Shaping a minibinder for a polymerase nucleotidyl transferase domain

A tyrosine stands out from a helix of the target, a polymerase nucleotidyl transferase domain-containing protein from unclassified Deltaproteobacteria. A phenylalanine and a valine lie beside it, with charged residues and a strand nearby. The structures and binding effects described here are computed estimates that still need experimental testing.

Target: MAPTKIRKIVEKFKVGLRKAGFPPVRVYLFGSHARNEARRDSDIDICLVSREFKRHKERYRSEAVYIAFRTDPSIQLVLADPEEFKSNRLSPLFSRIRKEAIAA

Starting 75-residue binder: MELTKEEKLLLKRLISTLEEIGGPEDMEIIAEAYKEMSPKDFFKFLIKLFNSYSVEDESEEVKELKEAIEEVQKQ

This is the structural model for those sequences.
Amino acid sequence: MAPTKIRKIVEKFKVGLRKAGFPPVRVYLFGSHARNEARRDSDIDICLVSREFKRHKERYRSEAVYIAFRTDPSIQLVLADPEEFKSNRLSPLFSRIRKEAIAA
Amino acid sequence: MELTKEEKLLLKRLISTLEEIGGPEDMEIIAEAYKEMSPKDFFKFLIKLFNSYSVEDESEEVKELKEAIEEVQKQ
């Protein structure tokens, strides 16, 4: 389970996305915070999953990163559609994310 | 605080690369960020945006820029 500080940052980010009119997204914490190996300066690695990102990822990416940066500059985003998220063939990254991910 | 000469050079490379790999919405957000953020925050923001793309793009240009960013952040 993620520390209280990280959970609060992720919740604030989710509120920001909703206020900006984003479609519903699944939010996954991964990386060092998910592995409980984070250092003080570690990025907060977050994967956003939505079927809207299959055709509209560029539309959402820069705005999501902007909202994330205004929420906490430590947030680092990856956006995926569900097919990318489930696929082992497209990227080793998503295989690693699925193994580490904590639903947030 | 001001950007170093190395950071300024990387900033130019970041903007140029983001123009090529992104789209009009990206450039609008970048312009808004430029107006609202300090130079240090703007540099950090561009790195976060670039990193969100570079996960999907393994071209030699993107890999080289990623390495250059890591080197500057190490110092």

Each step mutates the template, meaning the best design so far. Mutations always refer to the binder.

Could E25R/S52T weaken binding? Binder Glu25 only grazes target Ser62, and Ser52 rests against target Arg61. Unlikely; predicted binding is far stronger, and this becomes the template. Arg25 forms a salt bridge with target Glu63, while Thr52 hydrogen-bonds to target Arg61 and reaches Leu77. Charge pairing and threonine's extra methyl may both help.

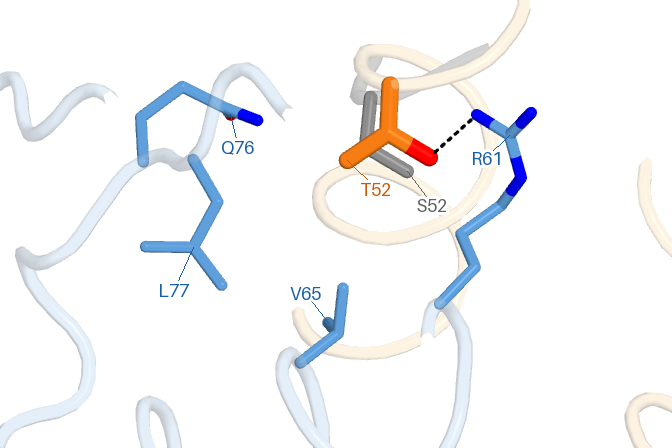
S52T, with the old side chain gray, the new one orange, and target Arg61, Val65, Gln76 and Leu77 blue. In every panel, a dashed line is a polar contact in that particular model; a bond that most other predictions lack is treated as absent in the text.

In what direction, if any, would G23N/N51E move binding? Binder Gly23 hardly meets target Glu58, and Asn51 hydrogen-bonds to target Gln76. Downward, by prediction. Asn23 bonds to the backbone of target Glu58, but Glu51 and binder Lys48 make no hydrogen bond to Gln76. The looser hold on that strand may contribute, as may losing a flexible loop glycine.

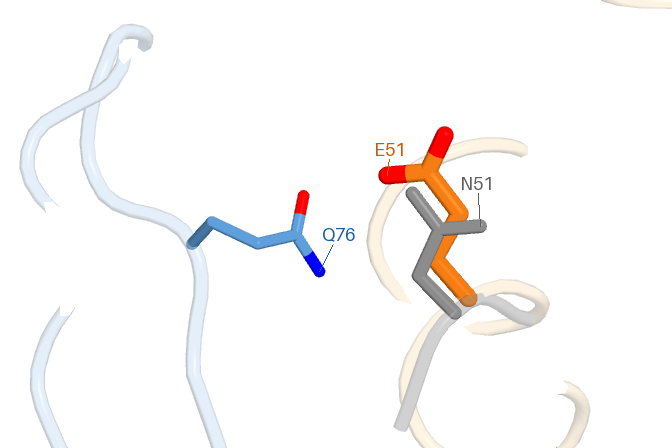
N51E beside target Gln76.

Is T52H/V55R predicted to bind more strongly? Binder Thr52 contacts target Arg61 and Leu77, and Val55 leans on target Leu93. No, it appears far weaker. His52 still packs but loses the hydrogen bonds to target Arg61, and Arg55 finds no lasting partner. Giving up both polar bonds and a hydrophobic contact is a plausible cause.

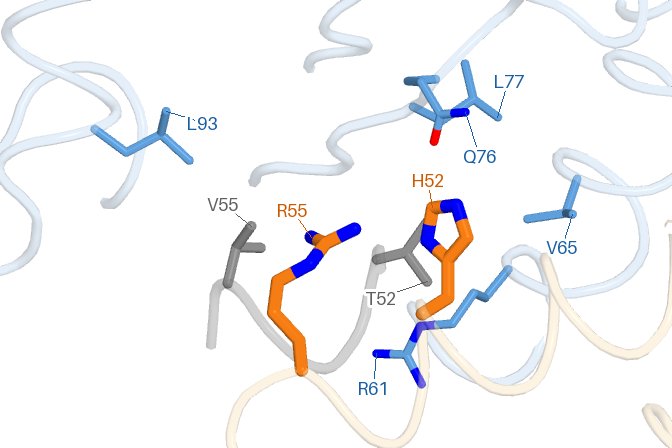
T52H/V55R with target Arg61, Val65, Leu77 and Leu93.

Is A33S/M37R better, worse or the same as the template? Binder Ala33 touches target Tyr66, and Met37 lies against both Tyr66 and Phe69. Much worse, in the prediction. Ser33 loses its contact, and Arg37 keeps only target Phe69. These aromatic rings probably prefer nonpolar neighbors.

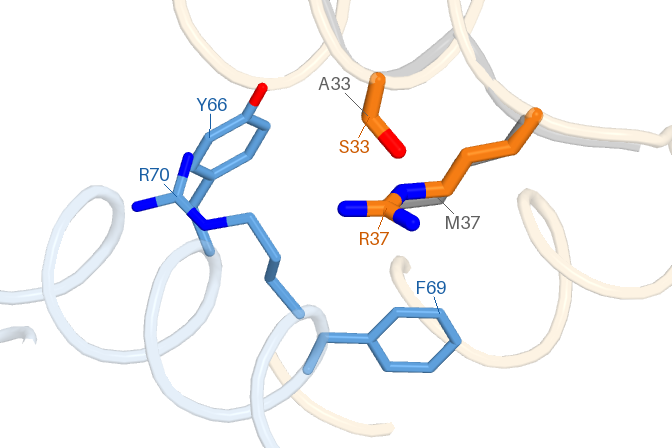
A33S/M37R near target Tyr66, Phe69 and Arg70.

Could T52Y/Y53Q weaken the interaction? Binder Thr52 bonds to target Arg61, and Tyr53 packs against and bonds to target Glu58 and Arg61. Yes, the predicted loss is large. Tyr52 bonds to target Gln76 and the Leu77 backbone, and Gln53 to Arg61 and Ser62, but binder Lys48 loses its salt bridge to target Asp43. The bulky ring at 52 may shift the helix despite the new bonds.

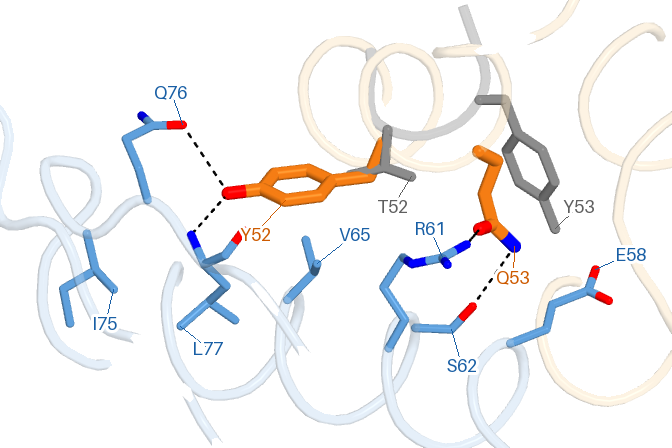
T52Y/Y53Q near target Arg61, Ser62, Gln76 and Leu77, with the old binder laid onto the new pose.

Which way, if any, would I29L/Y53H move binding? Binder Ile29 sits against target Ser62, Glu63 and Tyr66, while Tyr53 spans target Glu58 and Arg61. Sharply downward, the prediction says. Leu29 no longer reaches target Glu63, His53 keeps only Arg61, and several neighboring contacts fade. Packing along the target helix seems to loosen, though either mutation could be responsible.

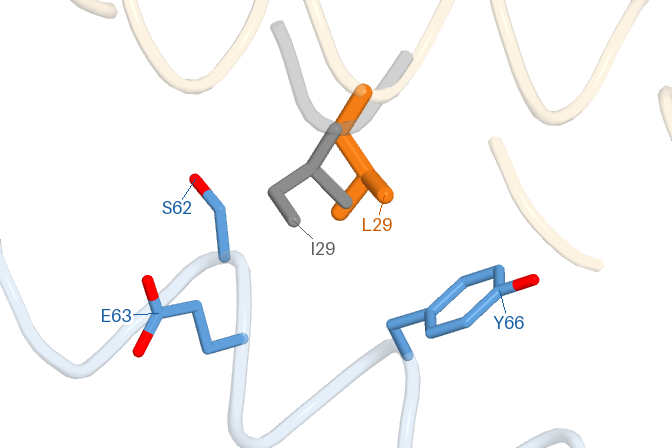
I29L against target Ser62, Glu63 and Tyr66.

Is D41N/T52S predicted to bind more tightly? Binder Asp41 touches target Phe69, and Thr52 engages target Arg61 and Leu77. No, it appears weaker. Asn41 keeps its contact, whereas Ser52 loses target Leu77 and the hydrogen bonds to Arg61. This undoes half of the first step and suggests that threonine's methyl matters, although Asn41 may share the blame.

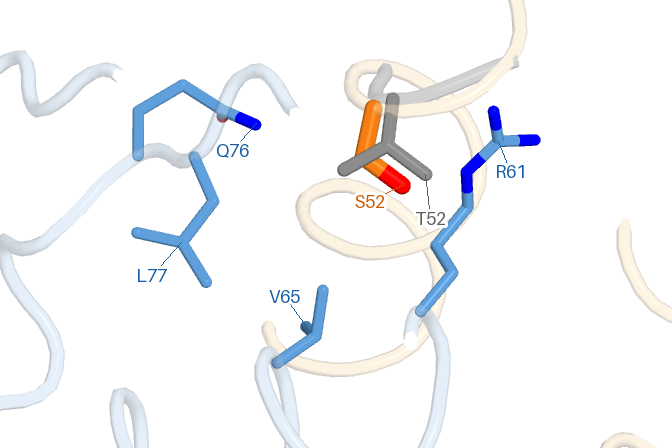
T52S with target Arg61, Val65, Gln76 and Leu77.

Is R25M/N51K better, worse or the same? Binder Arg25 pairs with target Glu63, and Asn51 bonds to target Gln76. It is predicted to be worse. Met25 rests on target Arg59, and Lys51 touches Gln76 without a hydrogen bond. Neutral methionine cannot replace the salt bridge, which may explain the drop.

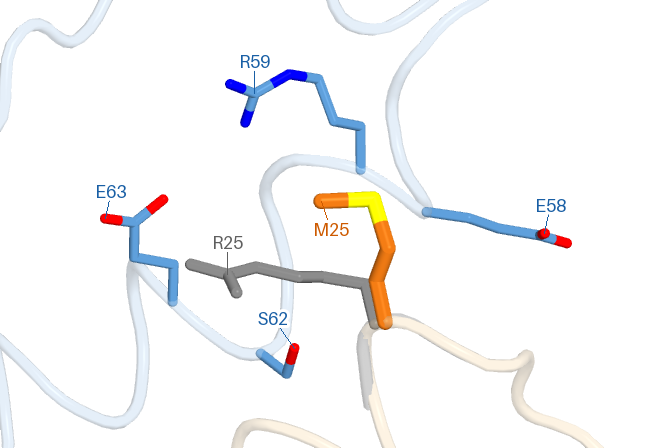
R25M among target Glu58, Arg59, Ser62 and Glu63.

Could I29K/D41E weaken binding? Binder Ile29 covers target Ser62, Glu63 and Tyr66, and Asp41 meets target Phe69. Unlikely; modelled binding stays similar, and the template is unchanged. Both new residues keep those contacts, and Lys29 takes over the salt bridge to target Glu63 from binder Arg25. The charge pair moves, apparently with no net gain.

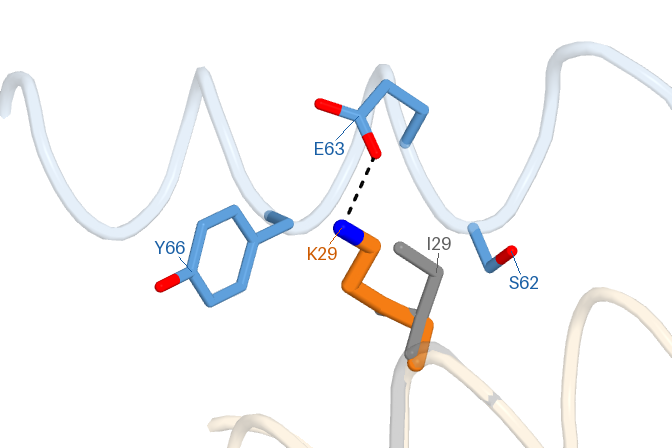
I29K against target Ser62, Glu63 and Tyr66.

In what direction, if any, would A33S/F45H move binding? Binder Ala33 touches target Tyr66, and Phe45 nestles among target Val65, Tyr66 and Phe69. Steeply downward, by prediction. The variant has no reliable modelled position on the target, so its contacts cannot be read. Polar histidine probably suits this hydrophobic patch poorly, but A33S also appears in an earlier large loss.

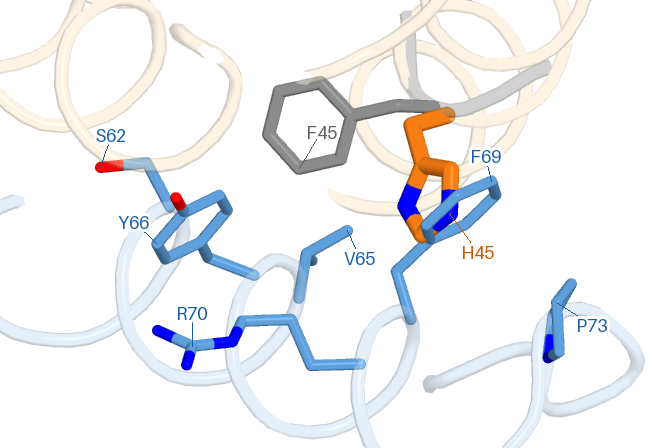
F45H near target Val65, Tyr66 and Phe69, with the variant laid onto the earlier design's pose.

Is K48L/E56D predicted to bind more strongly? Binder Lys48 pairs with target Asp43 and makes a backbone hydrogen bond with target Gln76, while Glu56 pairs with target Lys57 and Arg61. No, it appears much weaker. Leu48 lies against target Phe69 and Gln76, and the shorter Asp56 holds nothing steadily. The added packing probably cannot repay the salt bridges lost at both positions.

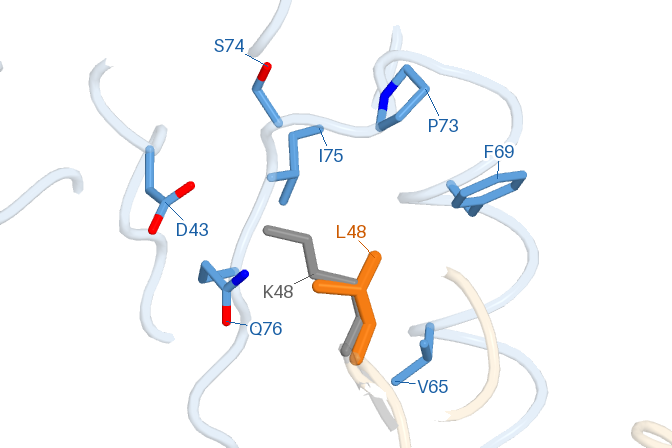
K48L with target Asp43, Phe69 and Gln76.

How does E36D/M37E compare with the template? Binder Glu36 only brushes target Tyr66, and Met37 contacts both Tyr66 and Phe69. It is predicted to be worse. Asp36 stays marginal, and Glu37 bonds to target Tyr66 but lets go of Phe69. As with arginine, a charged residue at 37 covers just one ring, which may be the cost.

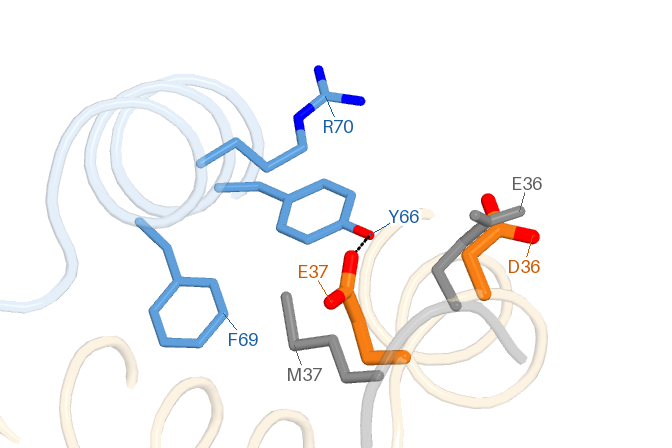
E36D/M37E near target Tyr66, Phe69 and Arg70.

Could E32K/Y53L weaken the interaction? Binder Glu32 rests on target Tyr66, and Tyr53 bonds to target Glu58 and Arg61. Unlikely; it is predicted to strengthen it, and both mutations enter the template. Lys32 stays on target Tyr66, and Leu53 packs against Arg61 without hydrogen bonds. Binder Asp26 gains a salt bridge to that arginine, and Thr52 reaches target Val65. Leucine may free the arginine for a better partner, though Lys32 could also contribute.

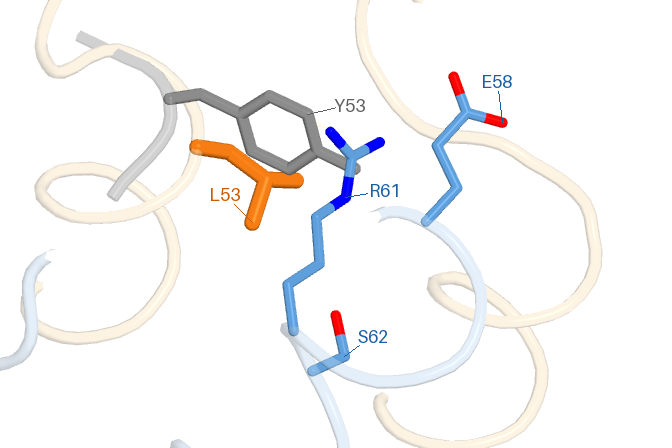
Y53L with target Glu58, Arg61 and Ser62.

Which way, if any, would D41M/K48E move binding? Binder Asp41 touches target Phe69, and Lys48 holds target Asp43 and Gln76. Downward, in the prediction. Met41 keeps target Phe69. Glu48 touches that ring and bonds to target Gln76, but the salt bridge disappears, and binder Asn51 and Thr52 lose their bonds to Gln76. As with leucine at 48, leaving target Asp43 unpaired is a likely cost.

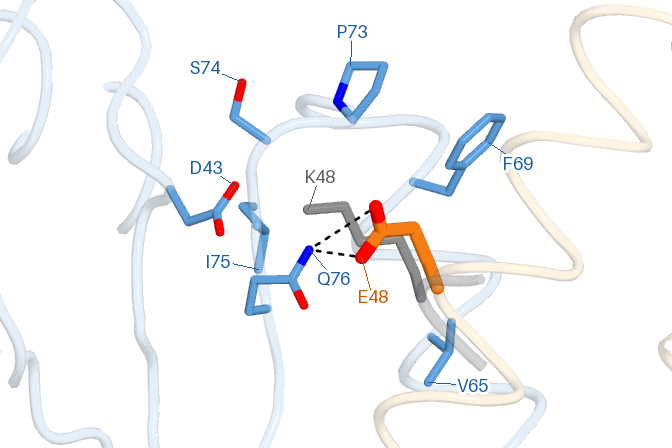
K48E with target Asp43, Phe69 and Gln76.

Is L9K/E70R predicted to bind more strongly? Binder Leu9 and Glu70, on the first and fourth helices, have no lasting contact with the target. No, it appears comparable, and the template stands. Neither new side chain engages the target, which probably explains the indifference.

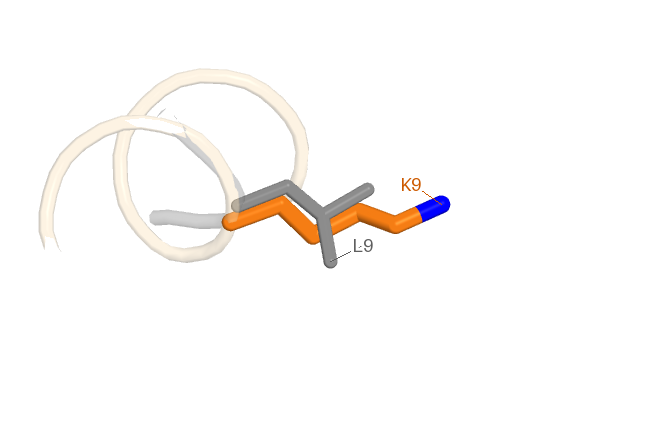
L9K, with no target residue close enough to draw.

Is N51R/Q73R better, worse or the same? Binder Asn51 bonds to target Gln76, and binder Gln73 has no steady partner on the target. About the same by prediction, so neither mutation is kept. Arg51 touches target Gln76 without the hydrogen bond, and Arg73 stays uninvolved. That bond thus seems dispensable, so its loss alone may not explain the earlier results with glutamate and lysine at 51.

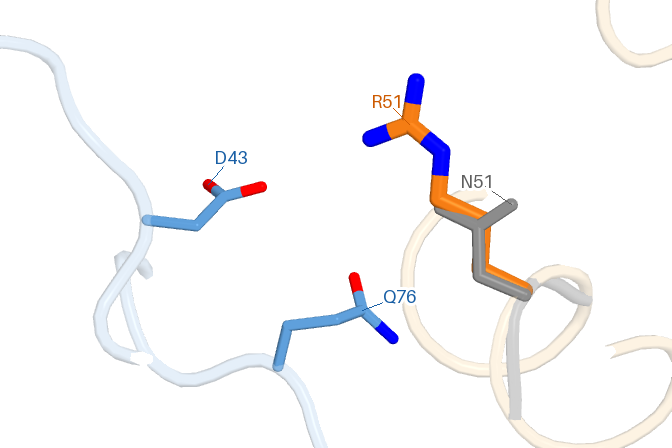
N51R near target Asp43 and Gln76.

The best design overall carries E25R/E32K/S52T/Y53L. It is predicted to bind far better than the start, with a confidently modelled interface.

Final binder: MELTKEEKLLLKRLISTLEEIGGPRDMEIIAKAYKEMSPKDFFKFLIKLFNTLSVEDESEEVKELKEAIEEVQKQ

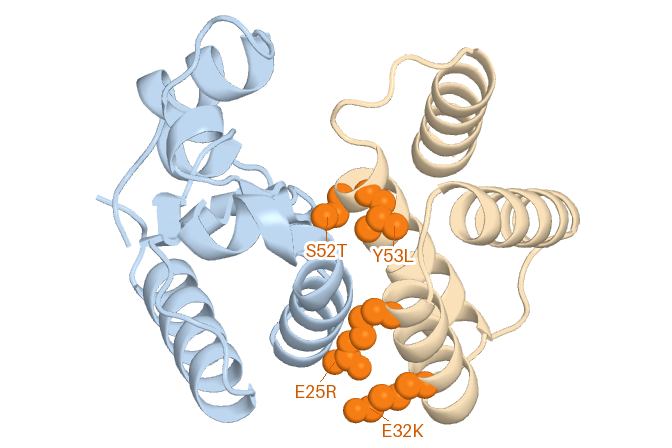
The final complex, with the target pale blue, the binder pale orange and the changed side chains as orange spheres.

What does this target want from a binder? Mutations come in pairs here, so single-position preferences are inferences. The predictions favor nonpolar cover for target Val65, Tyr66 and Phe69, supplied by binder Phe45, Met37, Ile29 and Leu49. Around that patch they favor matched charges: binder Arg25 for target Glu63, Lys48 for target Asp43, Asp26 for target Arg61, and Glu36 for target Arg70. Binder position 52 does best with a small, branched threonine, which in the final design bonds to target Gln76 and the Leu77 backbone. Leucine at 53, together with lysine at 32, is favored over the original pair.

The predictions tolerate lysine at binder position 29, glutamate at 41 and arginine at 51. They disfavor variants with serine at 33, a charge at 37, histidine at 45, a ring at 52, or no positive charge at 48. New hydrogen bonds are no guarantee of better predicted binding when packing or a salt bridge is lost in exchange.